A tyrosine on a helix of the target, a dual specificity protein phosphatase family protein from Bacteroidales, offers a binder both an aromatic ring to lean on and a hydroxyl to hydrogen-bond with. An 84-residue minibinder meets this tyrosine and the surrounding surface using its first and third helices.

Target sequence: MDKYKFAEISTRPFPSILDVENPWIFGKTGVVINVSEHEDQRVINIYKKKKINYYHFPLNEESENMGWENILKAVSVLLNCVQNQIPAIVHCIGGNNRSPLIVECLYFVLYQEHLPDEYKGCFNHLFYNLSNGHIPFILKEVEHSLSQLSNAITQDSFTELM

Starting binder: SMTDEERIEMLLDIAQKNVEKAGELAEKVGDPEMIEKAEEAEEQLAKVEEKIAAGGDAEEIQKDLRKVNRIAVDLALDARAALN

All structures here are computer models, and every effect on binding is predicted from them rather than measured. Each variant adds mutations to the template, the best binder so far.

## Arg70Met and Asp78Gln

What happens when Arg70Met and Asp78Gln remove charges from helix 3? Computed binding goes down sharply, and the template stays. Methionine still rests on the target's Tyr111 but loses arginine's hydrogen bond to Tyr107 and salt bridge to Glu113. Binder Gln78 gives up a salt bridge to target Lys5, so either mutation could be responsible.

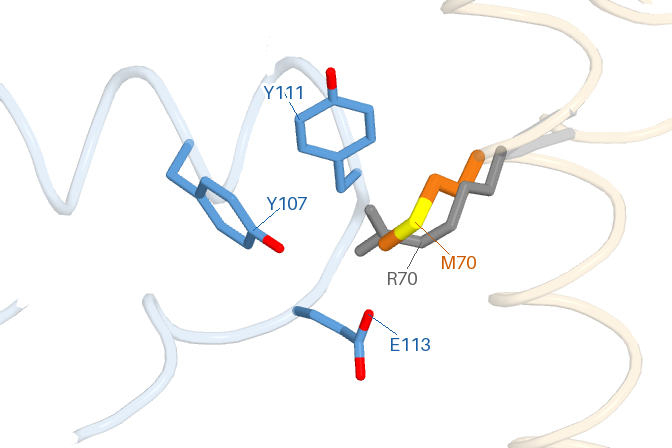
Arg70Met, with the old side chain gray, the new one orange, and target Tyr107, Tyr111 and Glu113 blue. In every panel, a dashed line is a polar contact in that particular model; the text goes by what most predictions agree on, which may be fewer bonds.

## Asn18His and Arg80Lys

How does the binder fare with Asn18His in helix 1 and Arg80Lys in helix 3? The pair is predicted to improve binding and enters the template. Where asparagine only grazed the target, His18 hydrogen-bonds to its Ser150 backbone and lies against Ile153. Lys80 keeps arginine's bond to the target's Ile153 backbone and adds bonds to Gln83 and the Gln155 backbone. Both side chains plausibly place hydrogen-bond donors where the target can use them.

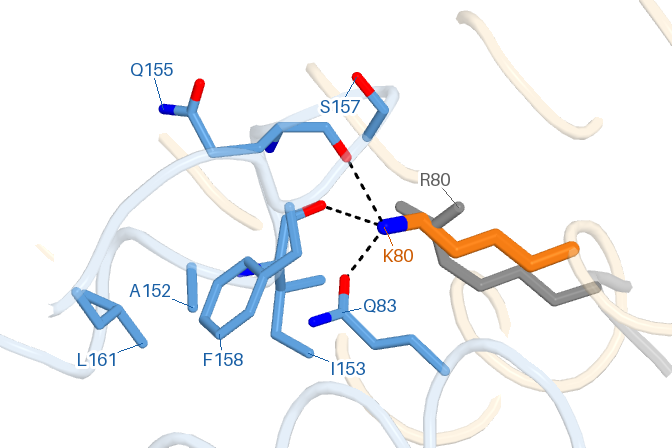
Arg80Lys near target Gln83, Ile153 and Gln155.

## Arg66Gln and Arg70Ile

What do Arg66Gln and Arg70Ile do, a turn apart on helix 3? They are predicted to destabilize the complex greatly and are dropped. The arginines supplied hydrogen bonds to the target's Gln112 backbone and Tyr107, plus the Glu113 salt bridge. The variant cannot be placed reliably on the target, so its new contacts are unknown.

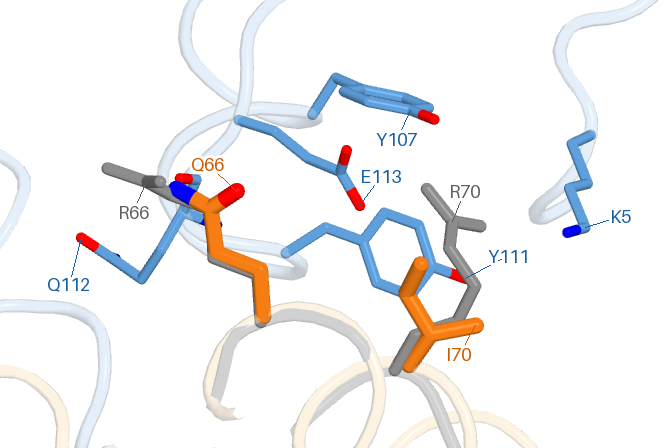
Arg66Gln and Arg70Ile overlaid on the template's pose, near target Tyr107, Tyr111, Gln112 and Glu113.

## Arg70His and Ala76Ile

And if helix 3 takes Arg70His with Ala76Ile? Computed binding goes up, making this the new template. His70 stays against target Tyr111 and hydrogen-bonds to Glu113, though the salt bridge and Tyr107 bond are gone. Ile76 rests on target Ile153, which alanine hardly reached, and binder Val73 now joins it there. Better burial of that nonpolar side chain may explain the gain, but neither mutation is tested alone.

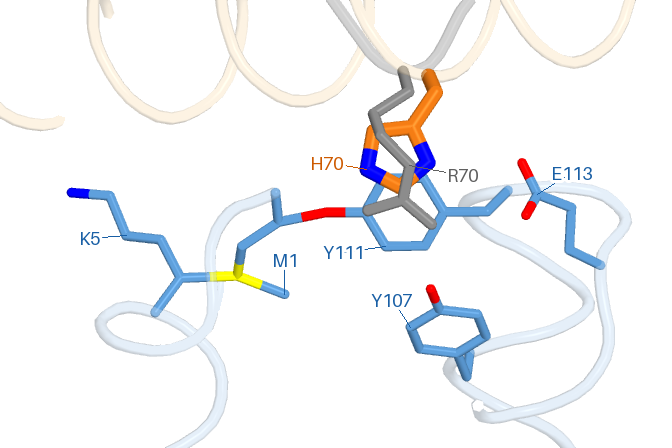
Arg70His beside target Tyr107, Tyr111 and Glu113.

## His18Val and Lys21Ala

What comes of shortening side chains on helix 1 with His18Val and Lys21Ala? This is predicted to impair binding severely, so neither is kept. Valine cannot make histidine's hydrogen bond to the target's Ser150 backbone. Alanine still touches target Thr154 but loses both the bond to its backbone and the salt bridge to Asp156.

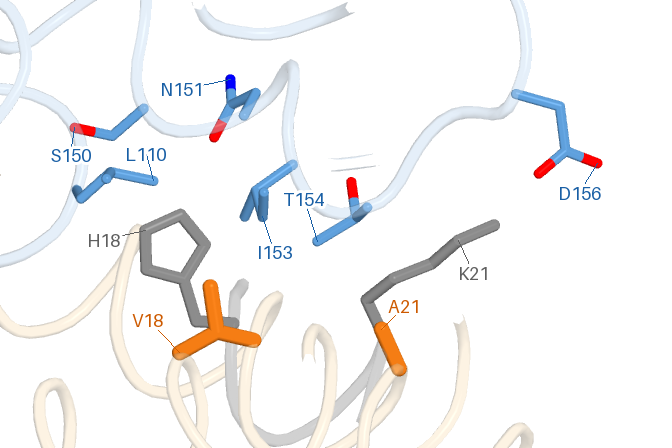
His18Val and Lys21Ala facing target Ser150, Ile153, Thr154 and Asp156.

## His18Glu and Lys21Ser

How about polar replacements, His18Glu and Lys21Ser? Computed binding goes down, leaving the template unchanged. Glu18 only skims the target, and Ser21 meets its Thr154 without pairing with Asp156. Polarity alone seems insufficient: a charged glutamate has no hydrogen to donate to a backbone carbonyl, and serine lacks lysine's reach and charge.

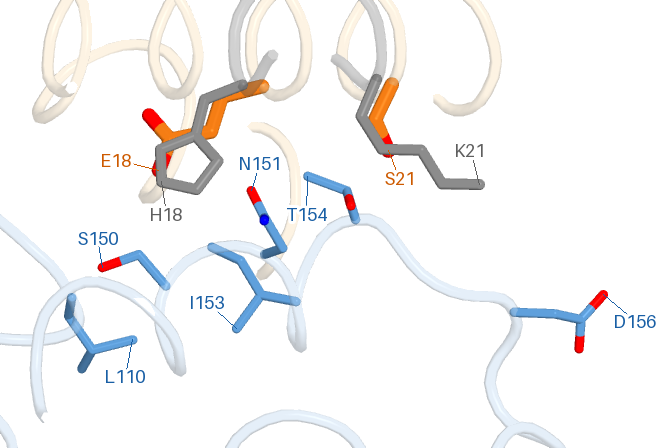
His18Glu and Lys21Ser facing target Ser150, Ile153, Thr154 and Asp156.

## His18Asn and His70Arg

What if His18Asn and His70Arg restore the starting residues? The reversal is predicted to impair binding and is set aside. Arg70 regains its bond to target Tyr107 and its salt bridge to Glu113, while Asn18 loses the bond to target Ser150. Arginine's recovered contacts apparently do not make up for losing the histidines.

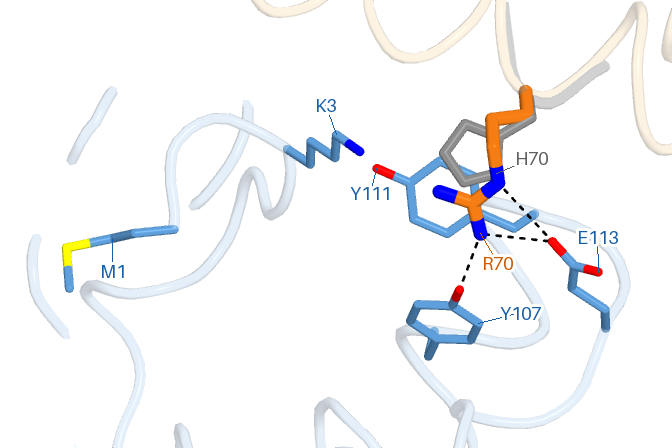
His70Arg beside target Tyr107, Tyr111 and Glu113.

## Met2Tyr and His18Trp

How do the large aromatics of Met2Tyr and His18Trp affect the complex? They are predicted to destabilize it markedly, and the template stands. Tyr2, in the binder's opening loop, reaches target Lys140 and Glu143. Trp18 keeps the bond to target Ser150 and spreads onto Leu110 and Gln112, while binder Asn69 loses its bond to the Leu110 backbone. Crowding is possible, but the contacts do not explain so large a drop.

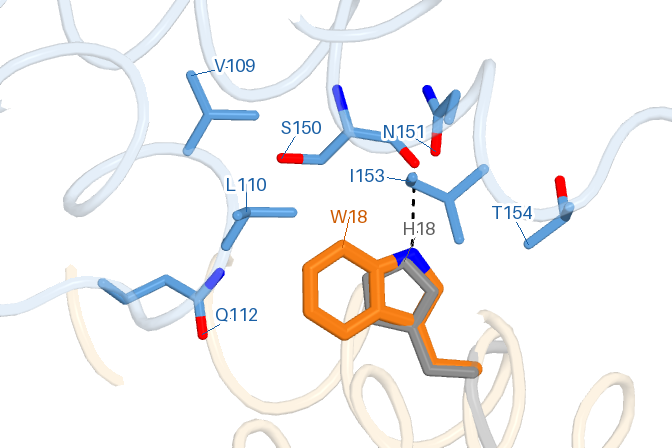
His18Trp among target Leu110, Gln112, Ser150 and Ile153.

## Leu77Phe and Ala81Arg

What follows from Leu77Phe and Ala81Arg, late in helix 3? Computed binding falls, and both are discarded. Phenylalanine retains target Val82 and trades Gln83 for Lys5, Phe6, Leu110 and Ile153. Arg81 merely brushes target Gln85, against which alanine sat closely. Touching more of the target need not mean fitting it better.

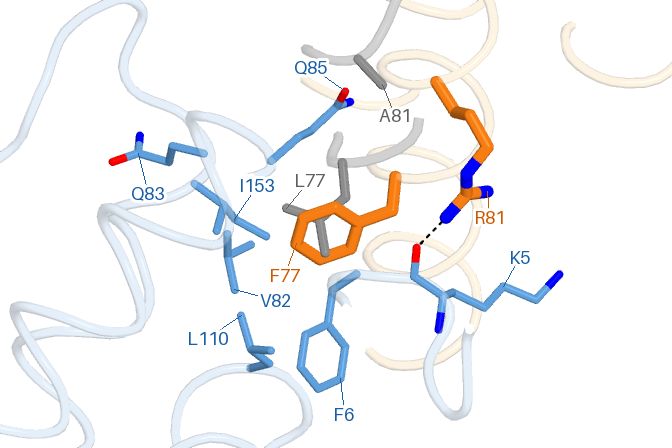
Leu77Phe and Ala81Arg near target Lys5, Phe6, Val82, Gln83 and Gln85.

## Arg66Leu and Asn69Leu

What do the leucines of Arg66Leu and Asn69Leu bring to helix 3? They are predicted to stabilize the complex and join the template. Hydrogen bonds to the target's Gln112 and Leu110 backbones give way to packing, with both leucines against Gln112 and Leu66 also against Glu113. Leucine may suit the carbon stems of these polar side chains. Elsewhere, binder His18 shifts its packing from target Ser150 to Asn151, binder Leu77 gains target Ile153, and binder Arg7 loses its salt bridge to target Glu143.

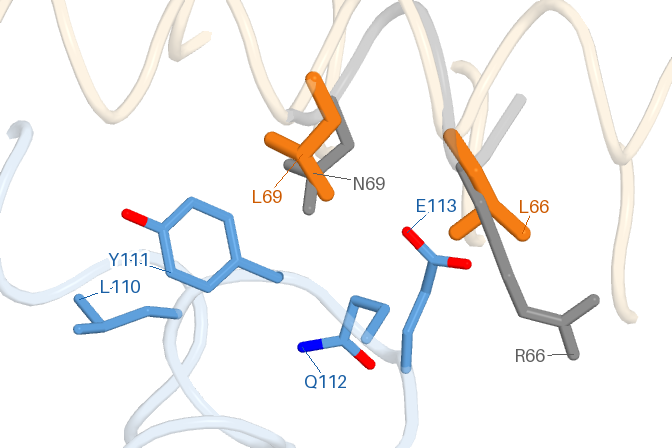
Arg66Leu and Asn69Leu alongside target Leu110, Tyr111, Gln112 and Glu113.

## Lys17Thr and His18Val

Where do the neighbouring mutations Lys17Thr and His18Val lead? Computed binding drops steeply, so the template is retained. Lys17 scarcely met the target, whereas His18 bonded to its Ser150 backbone. No dependable arrangement emerges for the complex, but His18Val is the likelier cause, having appeared in another large predicted loss.

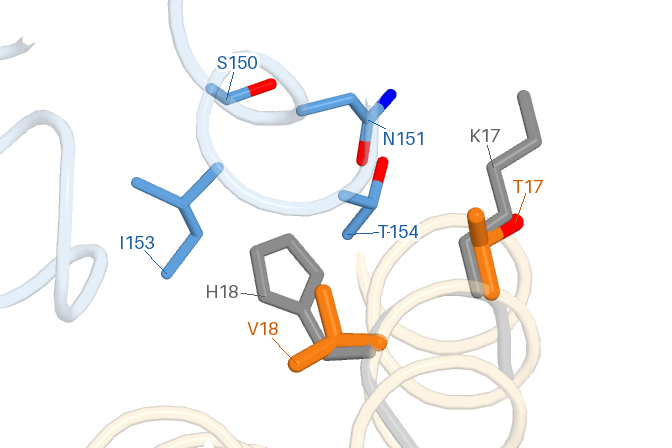
Lys17Thr and His18Val overlaid on the template's pose, near target Ser150, Asn151, Ile153 and Thr154.

## Lys17Glu and Lys80Trp

What is the effect of Lys17Glu with Lys80Trp? The pair is predicted to impair binding greatly and is not kept. Binder Lys17 was peripheral, but Lys80 linked the target's Gln83 and Ile153 backbone, a job a rigid tryptophan may struggle to do. The variant's placement is too uncertain to confirm this.

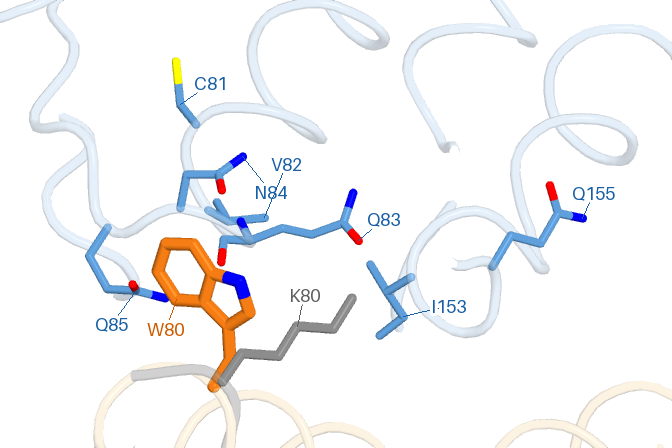
Lys80Trp overlaid on the template's pose, near target Gln83, Ile153 and Gln155.

## His70Leu and Ala81Met

How does helix 3 respond to His70Leu and Ala81Met? Computed binding goes far down, and neither carries forward. His70 lay against target Tyr111 and Ala81 against target Gln85. Losing the ring or crowding alanine's spot could matter, though there is no trustworthy model of the complex to decide between them.

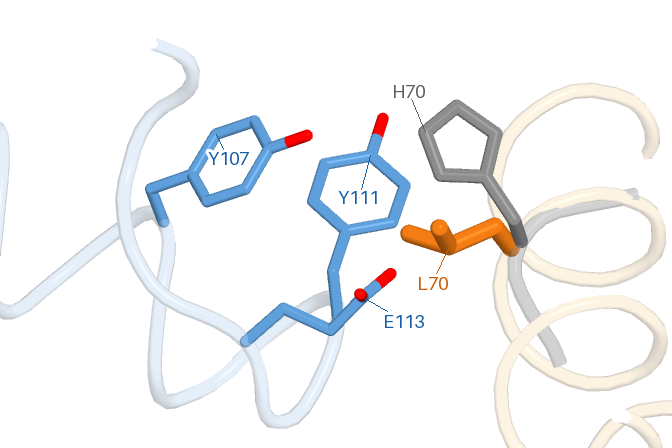
His70Leu overlaid on the template's pose, beside target Tyr107, Tyr111 and Glu113.

## Asp74Pro and Ile76Met

What about Asp74Pro together with Ile76Met? These are predicted to destabilize the complex strongly and are left behind. They replace the binder's hydrogen-bond partner for target Tyr111 and part of its cover over Ile153. The new contacts are unresolved, but proline lacks a backbone amide hydrogen and may disrupt helix 3 itself.

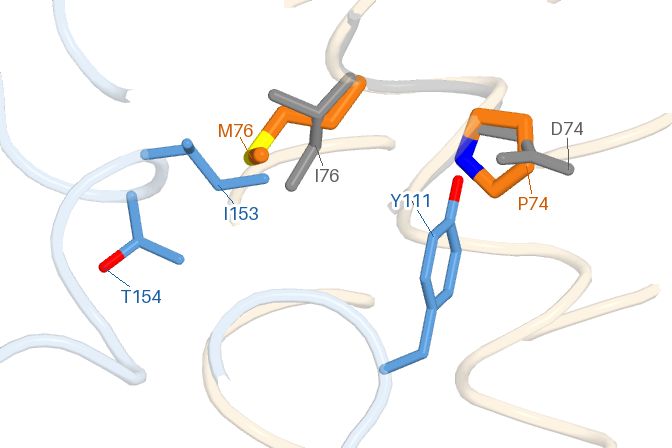
Asp74Pro and Ile76Met overlaid on the template's pose, near target Tyr111, Ile153 and Thr154.

## Ile14His and Asp74Trp

What changes with Ile14His in helix 1 and Asp74Trp in helix 3? Computed binding falls a long way, and the template holds. Ile14 rested on target Gln112, and Asp74 bonded to target Tyr111. Tryptophan cannot accept a hydrogen bond as aspartate does, which may contribute, although the variant's binding geometry is uncertain.

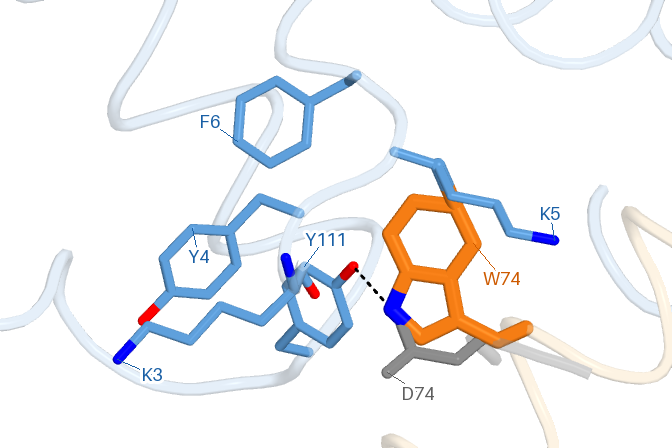
Asp74Trp near target Lys5, Phe6 and Tyr111.

## Lys21Gln and Leu77Val

How do the chemically modest Lys21Gln and Leu77Val turn out? They are predicted to impair binding heavily and are rejected. Glutamine lacks the charge that paired with target Asp156, and valine may fall short of target Val82, Gln83 and Ile153, which leucine reached. Both explanations are tentative, since the complex is not modelled with confidence.

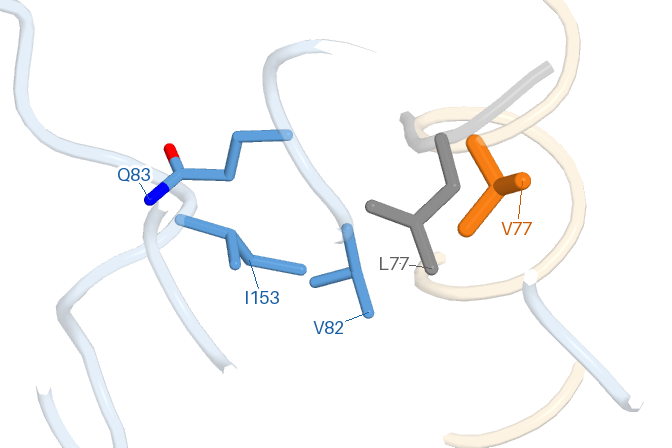
Leu77Val overlaid on the template's pose, near target Val82, Gln83 and Ile153.

## His18Asn and Lys80Arg

What happens when His18Asn and Lys80Arg return these positions to their starting residues? Computed binding goes down sharply, and the template stays. The binder shifts on the target, and neither residue keeps a stable contact, losing the bonds to target Ser150, Gln83 and Ile153. This suggests that His18 and Lys80, taken together, help position the binder.

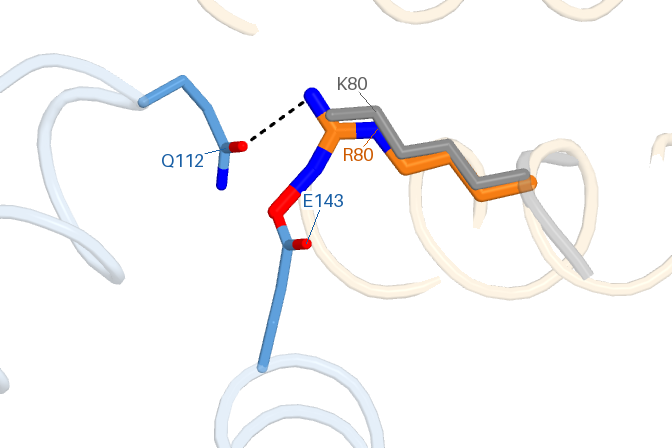
Lys80Arg with the template overlaid on the variant's pose, showing target Gln112 and Glu143.

## What the target asks of a binder

The best design overall carries Asn18His, Arg66Leu, Asn69Leu, Arg70His, Ala76Ile and Arg80Lys. Its computed binding is far better than the starting binder's, and its interface is modelled with confidence.

Final binder: SMTDEERIEMLLDIAQKHVEKAGELAEKVGDPEMIEKAEEAEEQLAKVEEKIAAGGDAEEIQKDLLKVLHIAVDLILDAKAALN

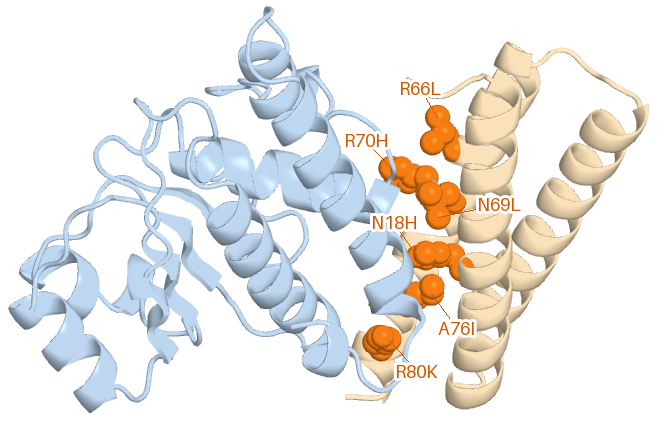
The final complex, with the target pale blue, the binder pale orange and the mutated side chains as orange spheres.

The predictions favor a nonpolar face on helix 3: binder Val73, Ile76 and Leu77 around target Ile153, and binder Leu66 and Leu69 against target Gln112, joined by Leu11 and Ile14 from helix 1. Around this face they favor well-placed polar groups: histidine at 18 for the target's Ser150 backbone, lysine at 21 for its Asp156, aspartate at 74 for its Tyr111, and lysine at 80 for its Gln83 and Ile153 backbone. Binder His70 against target Tyr111 and a small Ala81 against target Gln85 round out the fit.

The predictions disfavor replacing the binder's His18, removing the charge at 21, putting methionine, isoleucine or leucine at 70, resizing Leu77, adding bulk at 74, 80 or 81, and placing proline within helix 3. Because the mutations all come in pairs, each preference at a single position remains an inference.